Q: The target is a helix-turn-helix domain protein from Salinibacter ruber: MITGPLVPGLLTFLPSPTETMNTDITESSGNVFRDLGFDGGEAESLRVRARLMAPLERFLRKQGITQAEAADGLDTTQARISALMNGKIQAFSIDALINMLDRAGLEVDVNVRPKNT

The starting binder is a nanobody, numbered sequentially along its chain: QVQLQESGGGLVQAGGSLRLSCAASGTISGIFISGWYRQAPGKEREFVATILSAGITKYADSVKGRFTISRDNAKNTVYLQMNSLKPEDTAVYYCAVATLADLDKLYWGQGTQVTVSS

The predicted pose of the binder on its target:
Amino acid sequence: MITGPLVPGLLTFLPSPTETMNTDITESSGNVFRDLGFDGGEAESLRVRARLMAPLERFLRKQGITQAEAADGLDTTQARISALMNGKIQAFSIDALINMLDRAGLEVDVNVRPKNT
Amino acid sequence: QVQLQESGGGLVQAGGSLRLSCAASGTISGIFISGWYRQAPGKEREFVATILSAGITKYADSVKGRFTISRDNAKNTVYLQMNSLKPEDTAVYYCAVATLADLDKLYWGQGTQVTVSS
Repeated sequence: MITGPLVPGLLTFLPSPTETMNTDITESSGNVFRDLGFDGGEAESLRVRARLMAPLERFLRKQGITQAEAADGLDTTQARISALMNGKIQAFSIDALINMLDRAGLEVDVNVRPKNT
Repeated sequence: QVQLQESGGGLVQAGGSLRLSCAASGTISGIFISGWYRQAPGKEREFVATILSAGITKYADSVKGRFTISRDNAKNTVYLQMNSLKPEDTAVYYCAVATLADLDKLYWGQGTQVTVSS
């Protein structure tokens, strides 16, 4: 049983009918924004921001501190921490995320490669 | 894990309207994108509409001006308002989301049938 990849215009397999009431899960094409209707540089920018936000959100969740304490620690506002924890990717620039990661003591590595084979 | 439940499908006359709902539950923190796809019998599943958690939306050309995606953050529910329905809109409609917990996965509901009679 296989669920299909989410390439625009290339719909593949639904899960086997042997399931009853489960939420189905598929592997992304490598960019869920492209899978869900964004294109070009916009989709790539959103993907990069998501990849920066995810480890920062996980780091803060593991600290066991309040959003107010996180805001103080990262020299930002509680509203910004709330937006981060709620996945508001469009509200953050890449620069802002890099600065927040640095203040959290997290190092960013960047790799660039050709898109095709 | 994230659980999704679609509702609001049914039979409607051409020119009519329906509103689909997709309620998210479970580990819903960090859902950053939600969307709707549809699949007609014998056809590939196709993109319909998407909404970012910040409110930015995208639509397939075939539904622009007729369908509106929206989100109620308090209820963790995404809606698809479908107006001026056509027989070509007949399909099973699926809700999909992605979360910060796993950027390489999409989570899908079980689908809700929409049938538009001429």

How does it sit?

A: Every structure and binding change here is a computed prediction, untested at the bench. CDR1 and CDR2 cover the target's hydrophobic Val32, Phe33, Leu36 and Phe38. CDR3 lies against the target helix bearing Ala50, Arg51 and Ala54, then follows the loop around Ile25. Each round mutates the parent sequence, the best design so far.

Q: F32Y, I33L and L103F come together. Binder Phe32 touches target Val32, Phe33, Gly87 and Ile89; Ile33 touches target Phe33, Leu36 and Phe38; Leu103 touches target Ala50, Arg51 and Ala54. Would dropping this variant mean missing a better binder?

A: No, predicted binding declines. Tyr32 adds target Ala50, but Leu33 trades target Phe38 for Val32, Phe103 keeps only Arg51, and binder Lys105 loses its salt bridge to target Glu27. Poorer packing may be responsible, though no mutation is isolated.

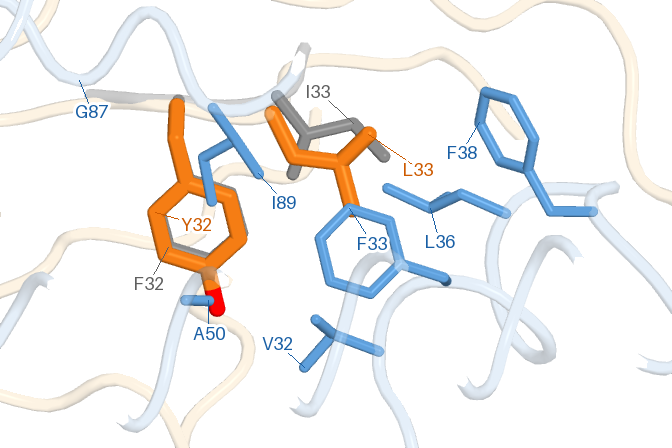
F32Y and I33L near target Val32, Phe33 and Phe38, with old side chains gray, new ones orange and target residues blue. Throughout, dashed lines are the polar contacts of just the one model drawn; the description keeps to bonds found in a majority of the models.

Q: Binder Thr50 rests on target Leu36 and Phe38, while Asp104 pairs with target Arg51 and bonds to Ser28's backbone. With T50L, L103Q and D104N, would binding suffer?

A: Yes, badly, by prediction. No reliable pose emerges. Removing a charge and making a packing residue polar could both hurt.

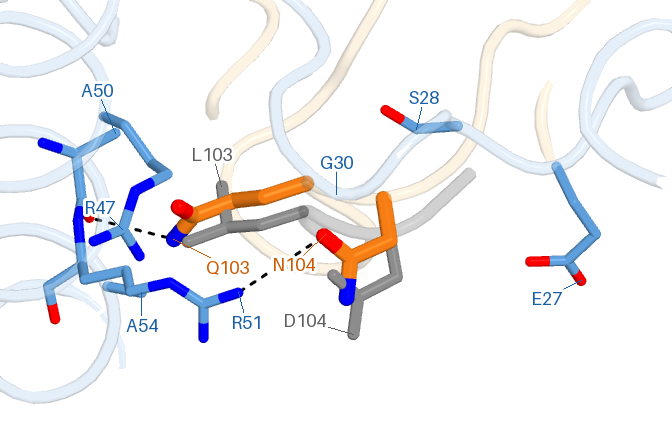
L103Q and D104N near target Ala50, Arg51 and Ala54.

Q: Binder Leu52 nestles among target Phe33, Phe38, Leu46 and Gln90. Where does L52F land relative to the parent sequence?

A: Far below it in the predictions, with no dependable placement. The ring is probably too bulky for this pocket.

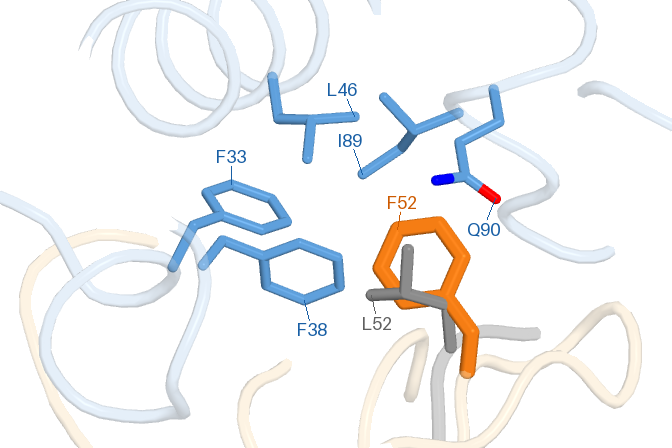
L52F with target Phe33, Phe38 and Leu46.

Q: Binder Ser53 hydrogen-bonds to the backbone of target Gly87 and Lys88. Would S53T strengthen the grip?

A: No, modelled binding stays roughly level. Threonine still touches target Lys88 without those bonds, suggesting they are dispensable.

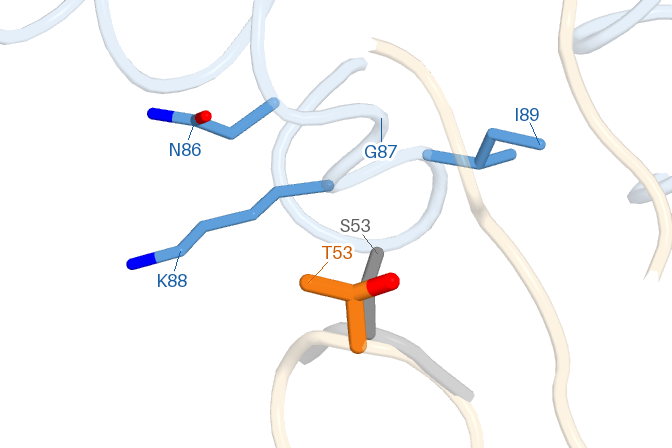
S53T beside target Gly87 and Lys88.

Q: Binder Ile31 grazes target Asn86 and Gly87. Does I31L lose affinity?

A: No, predicted affinity is preserved. Leucine, similar in size, grazes the same residues, and binder Ser53 gains a bond to target Asn86's backbone.

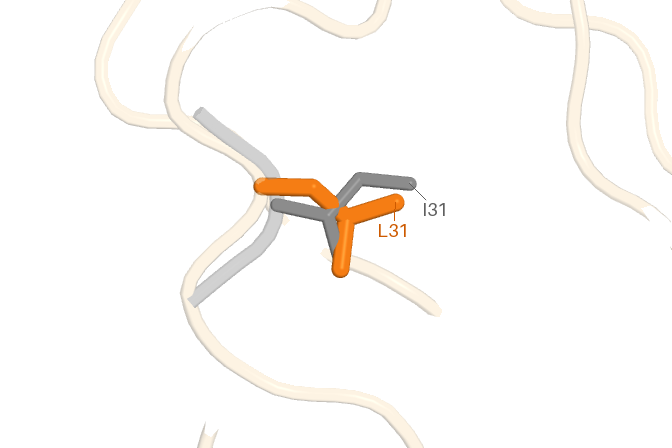
I31L, with no target residue close enough to draw.

Q: I33L and T50D alter residues covering target Leu36 and Phe38, and Y107F alters one lying on target Thr23 and Ile25. Would skipping this trio cost me a better binder?

A: No, binding is predicted to fall, and the pose is uncertain. Aspartate against a hydrophobic patch is a plausible but unproven culprit.

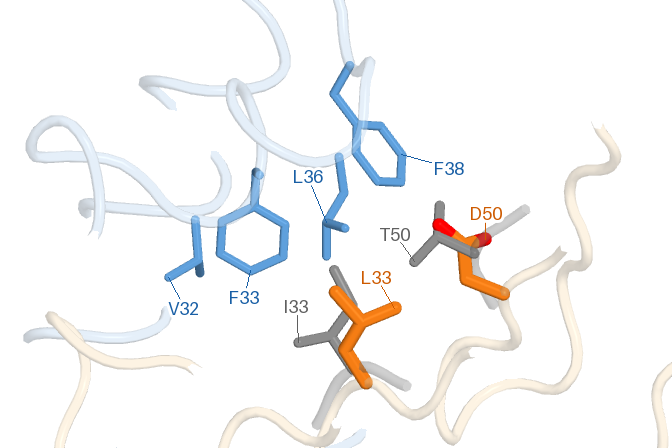
I33L and T50D near target Phe33, Leu36 and Phe38.

Q: S53A, A98L and Y107I remove the hydroxyl facing target Gly87 and Lys88, enlarge the alanine on target Val32, and replace the ring on target Ile25. Would binding suffer?

A: Yes, it is expected to. The placement is unreliable, so crowding by binder Leu98 is only a guess.

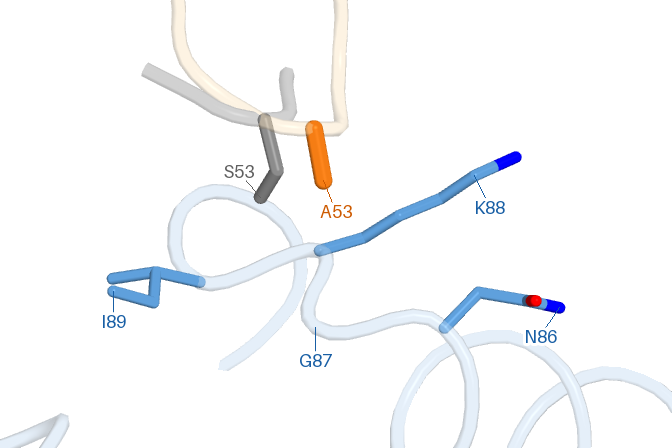
S53A beside target Gly87 and Lys88.

Q: Binder Lys58 lies on target Phe38 and forms a salt bridge with Glu42. Where does K58I land?

A: Below the parent sequence, as computed. Isoleucine keeps Phe38 but cannot pair with Glu42, which probably matters. Binder Phe47 and Thr50 also slip off target Gly37 and Phe38, respectively.

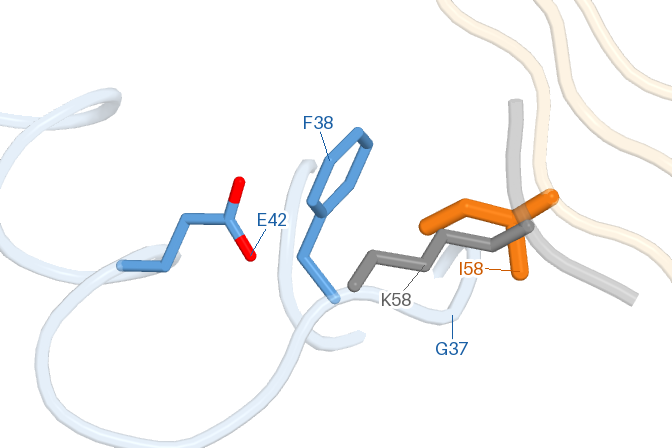
K58I with target Phe38 and Glu42.

Q: Binder Leu106 contacts target Val32, Asp35 and Leu36, and its backbone bonds to Thr26. Would L106N tighten the hold?

A: No, the predicted hold weakens, and no trustworthy pose remains. Polar asparagine probably covers valine and leucine poorly.

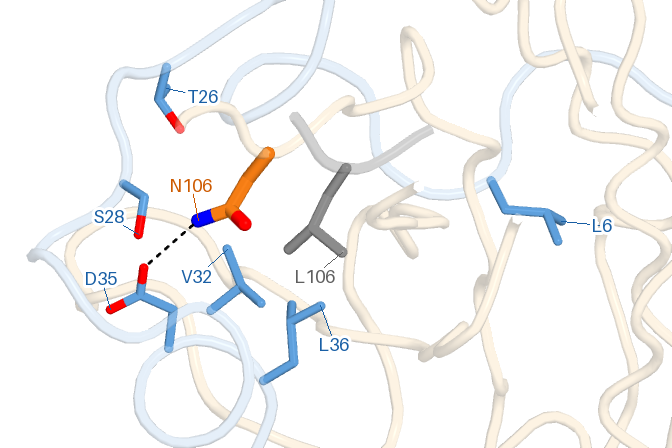
L106N near target Val32, Asp35 and Leu36.

Q: G30D changes a glycine skimming target Met85 through Gly87, while L52S and L106G shrink the leucines on target Phe33 and Val32, respectively. Is affinity lost?

A: Yes, the predicted loss is large, with no settled pose. Stripping two hydrophobic anchors could explain it, though their shares and aspartate's are unknown.

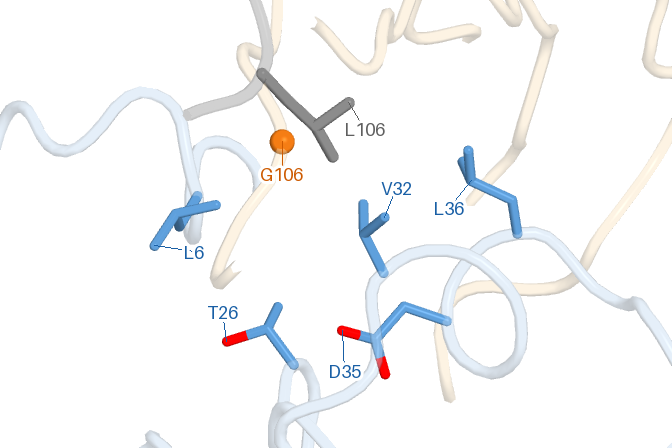
L106G near target Val32 and Leu36.

Q: Binder Asp102 has no lasting target contact. If I drop D102E, do I miss a better binder?

A: No, it is predicted to bind about equally. Glutamate keeps the charge and likewise finds no steady partner.

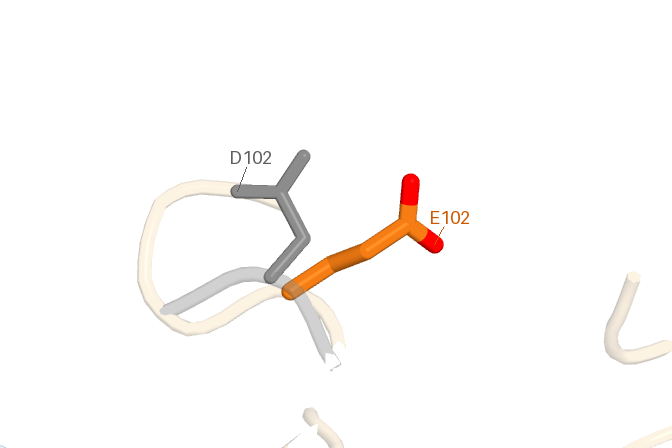
D102E, with no target residue close enough to draw.

Q: Binder Ala54 only brushes target Gln90. Would binding suffer with A54G?

A: No, predicted binding improves, so this becomes the parent sequence. Glycine also brushes target Lys88, and binder Ser53 shifts a hydrogen bond from target Gly87 to Asn86. Extra backbone freedom may help CDR2 settle.

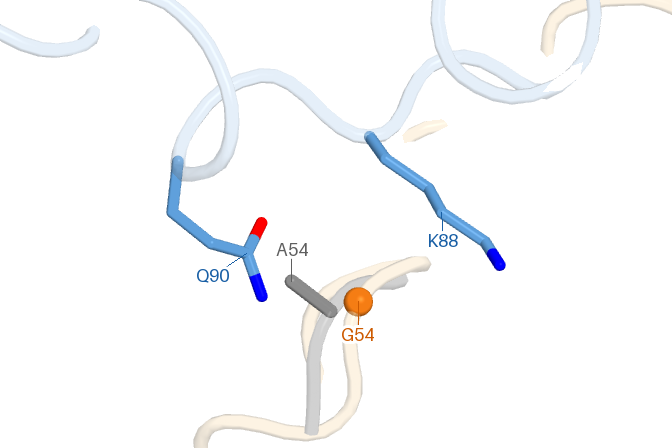
A54G near target Lys88 and Gln90.

Q: Binder Leu103 sits on target Ala50, Arg51 and Ala54. Where does L103P land?

A: Far above the parent sequence in the predictions, and it is carried forward. Proline keeps those contacts as the pose shifts, bringing binder Phe32 onto target Ala50 and Leu100 onto Met53. Bonds to target Thr23, Ser28 and Glu27 disappear. The compact, rigid ring may brace CDR3 against the helix.

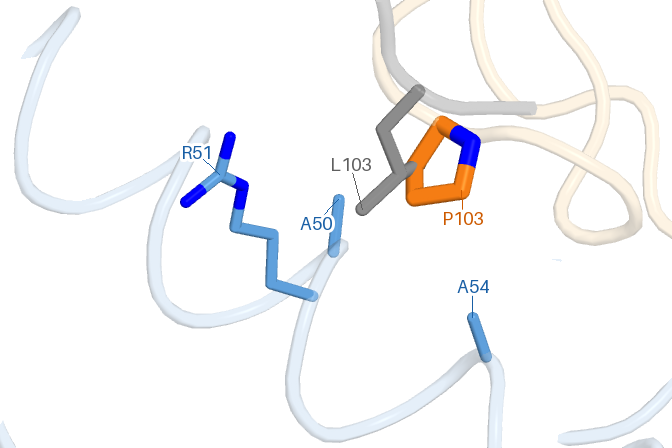
L103P against target Ala50, Arg51 and Ala54.

Q: Binder Leu106 now touches target Val32 and Leu36. Would L106R strengthen the grip?

A: No, the modelled grip weakens sharply. Arginine keeps target Val32 and gains a salt bridge to Asp35 and a backbone bond to Thr26, but leaves Leu36. As with asparagine, hydrophobic cover seems the greater need.

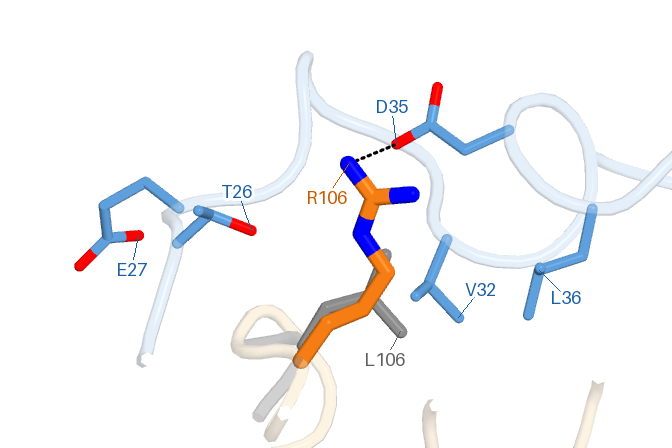
L106R with target Val32, Asp35 and Leu36.

Q: Binder Ile31 still just grazes target Asn86 and Gly87. Does I31G lose affinity?

A: Yes, by prediction. Glycine makes no steady contact, but losing such a light touch explains little. Since leucine was tolerated, a sizeable side chain may support CDR1's shape.

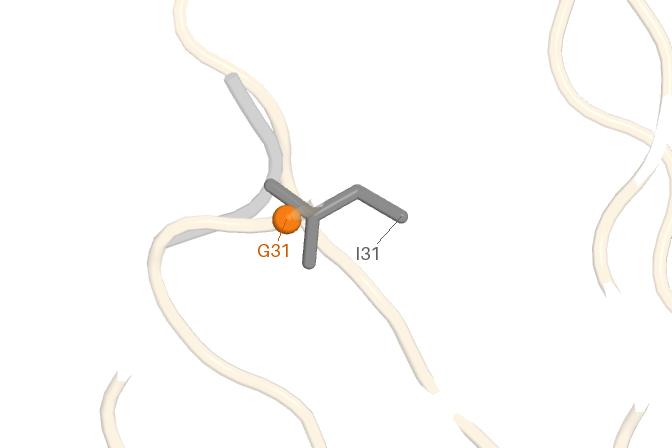
I31G, with no target residue close enough to draw.

Q: Take I28T, S53T and I56S. Binder Ile28 has no steady partner, Ser53 meets target Asn86 and Lys88, and Ile56 rests on target Phe38 and Gln90. Would discarding them mean missing a better binder?

A: Yes, predicted binding improves, and all three join the parent sequence. Ser56 hydrogen-bonds to target Gln90, the backbones of binder Thr28 and Gly30 bond to target Arg61 and Glu57, and Thr53 makes only light contact. The new bonds may help. S53T alone was neutral earlier, but credit cannot be assigned.

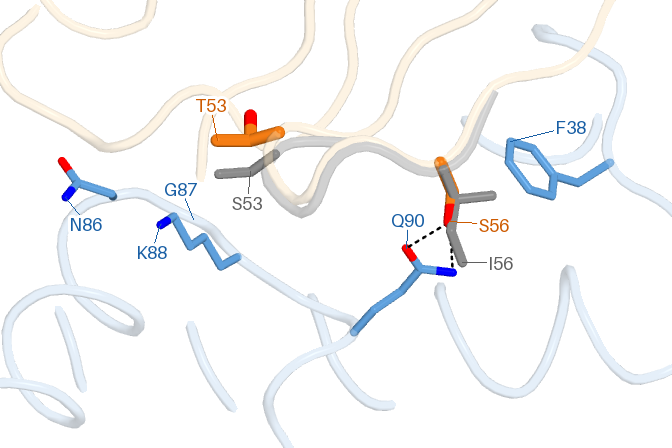
S53T and I56S near target Phe38, Lys88 and Gln90.

Q: Binder Ser56 bonds to target Gln90, Leu100 lies on target Met53, Ala54 and Glu57, and Asp104 pairs with target Arg51. Would binding suffer with S56D, L100N and D104F?

A: Yes, the computed decline is large, and the pose shifts. Asp56 keeps Gln90, Asn100 holds only Glu57, and Phe104 touches Arg51 without a salt bridge. Binder Ser29 and Pro103 lose target Glu57 and Ala50, respectively. A loosened hold on the helix probably contributes.

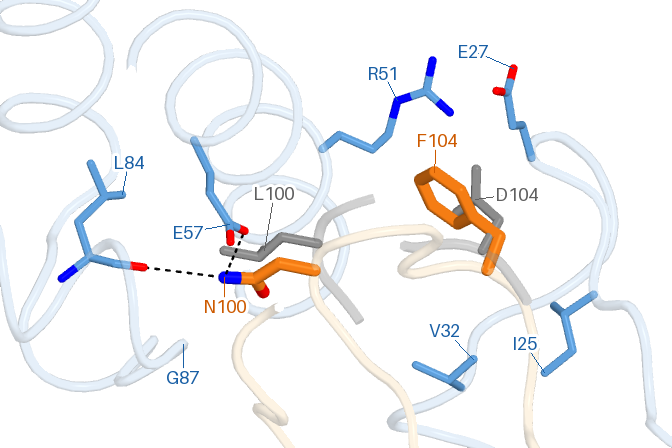
L100N and D104F near target Arg51 and Glu57.

Q: Which design comes out best?

A: The one carrying I28T, S53T, A54G, I56S and L103P, predicted to bind far better than the start, with a confidently modelled interface: QVQLQESGGGLVQAGGSLRLSCAASGTTSGIFISGWYRQAPGKEREFVATILTGGSTKYADSVKGRFTISRDNAKNTVYLQMNSLKPEDTAVYYCAVATLADPDKLYWGQGTQVTVSS

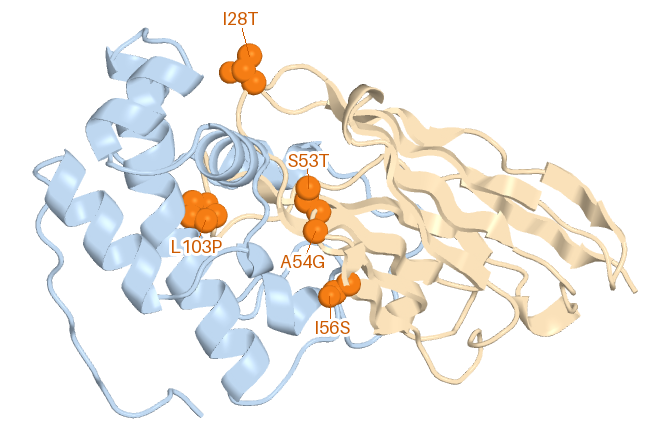
The final complex, with the target pale blue, the binder pale orange and changed side chains as orange spheres.

Q: What does this target want from a binder?

A: The predictions favor well-fitted hydrophobic cover of target Val32, Phe33, Leu36 and Phe38, supplied by binder Phe32, Ile33, Leu52 and Leu106. Against the target helix, they favor proline at binder position 103, with Leu100 alongside. Binder Lys58 and Asp104 supply charges opposite target Glu42 and Arg51, though only the lysine was changed alone. At the binder's rim, glycine suits 54, and small polar residues at 28 and 56 helped as part of a group. The predictions argue against an aromatic ring at 52, polar or charged residues at 106, glycine at 31 and losing the charge at 58.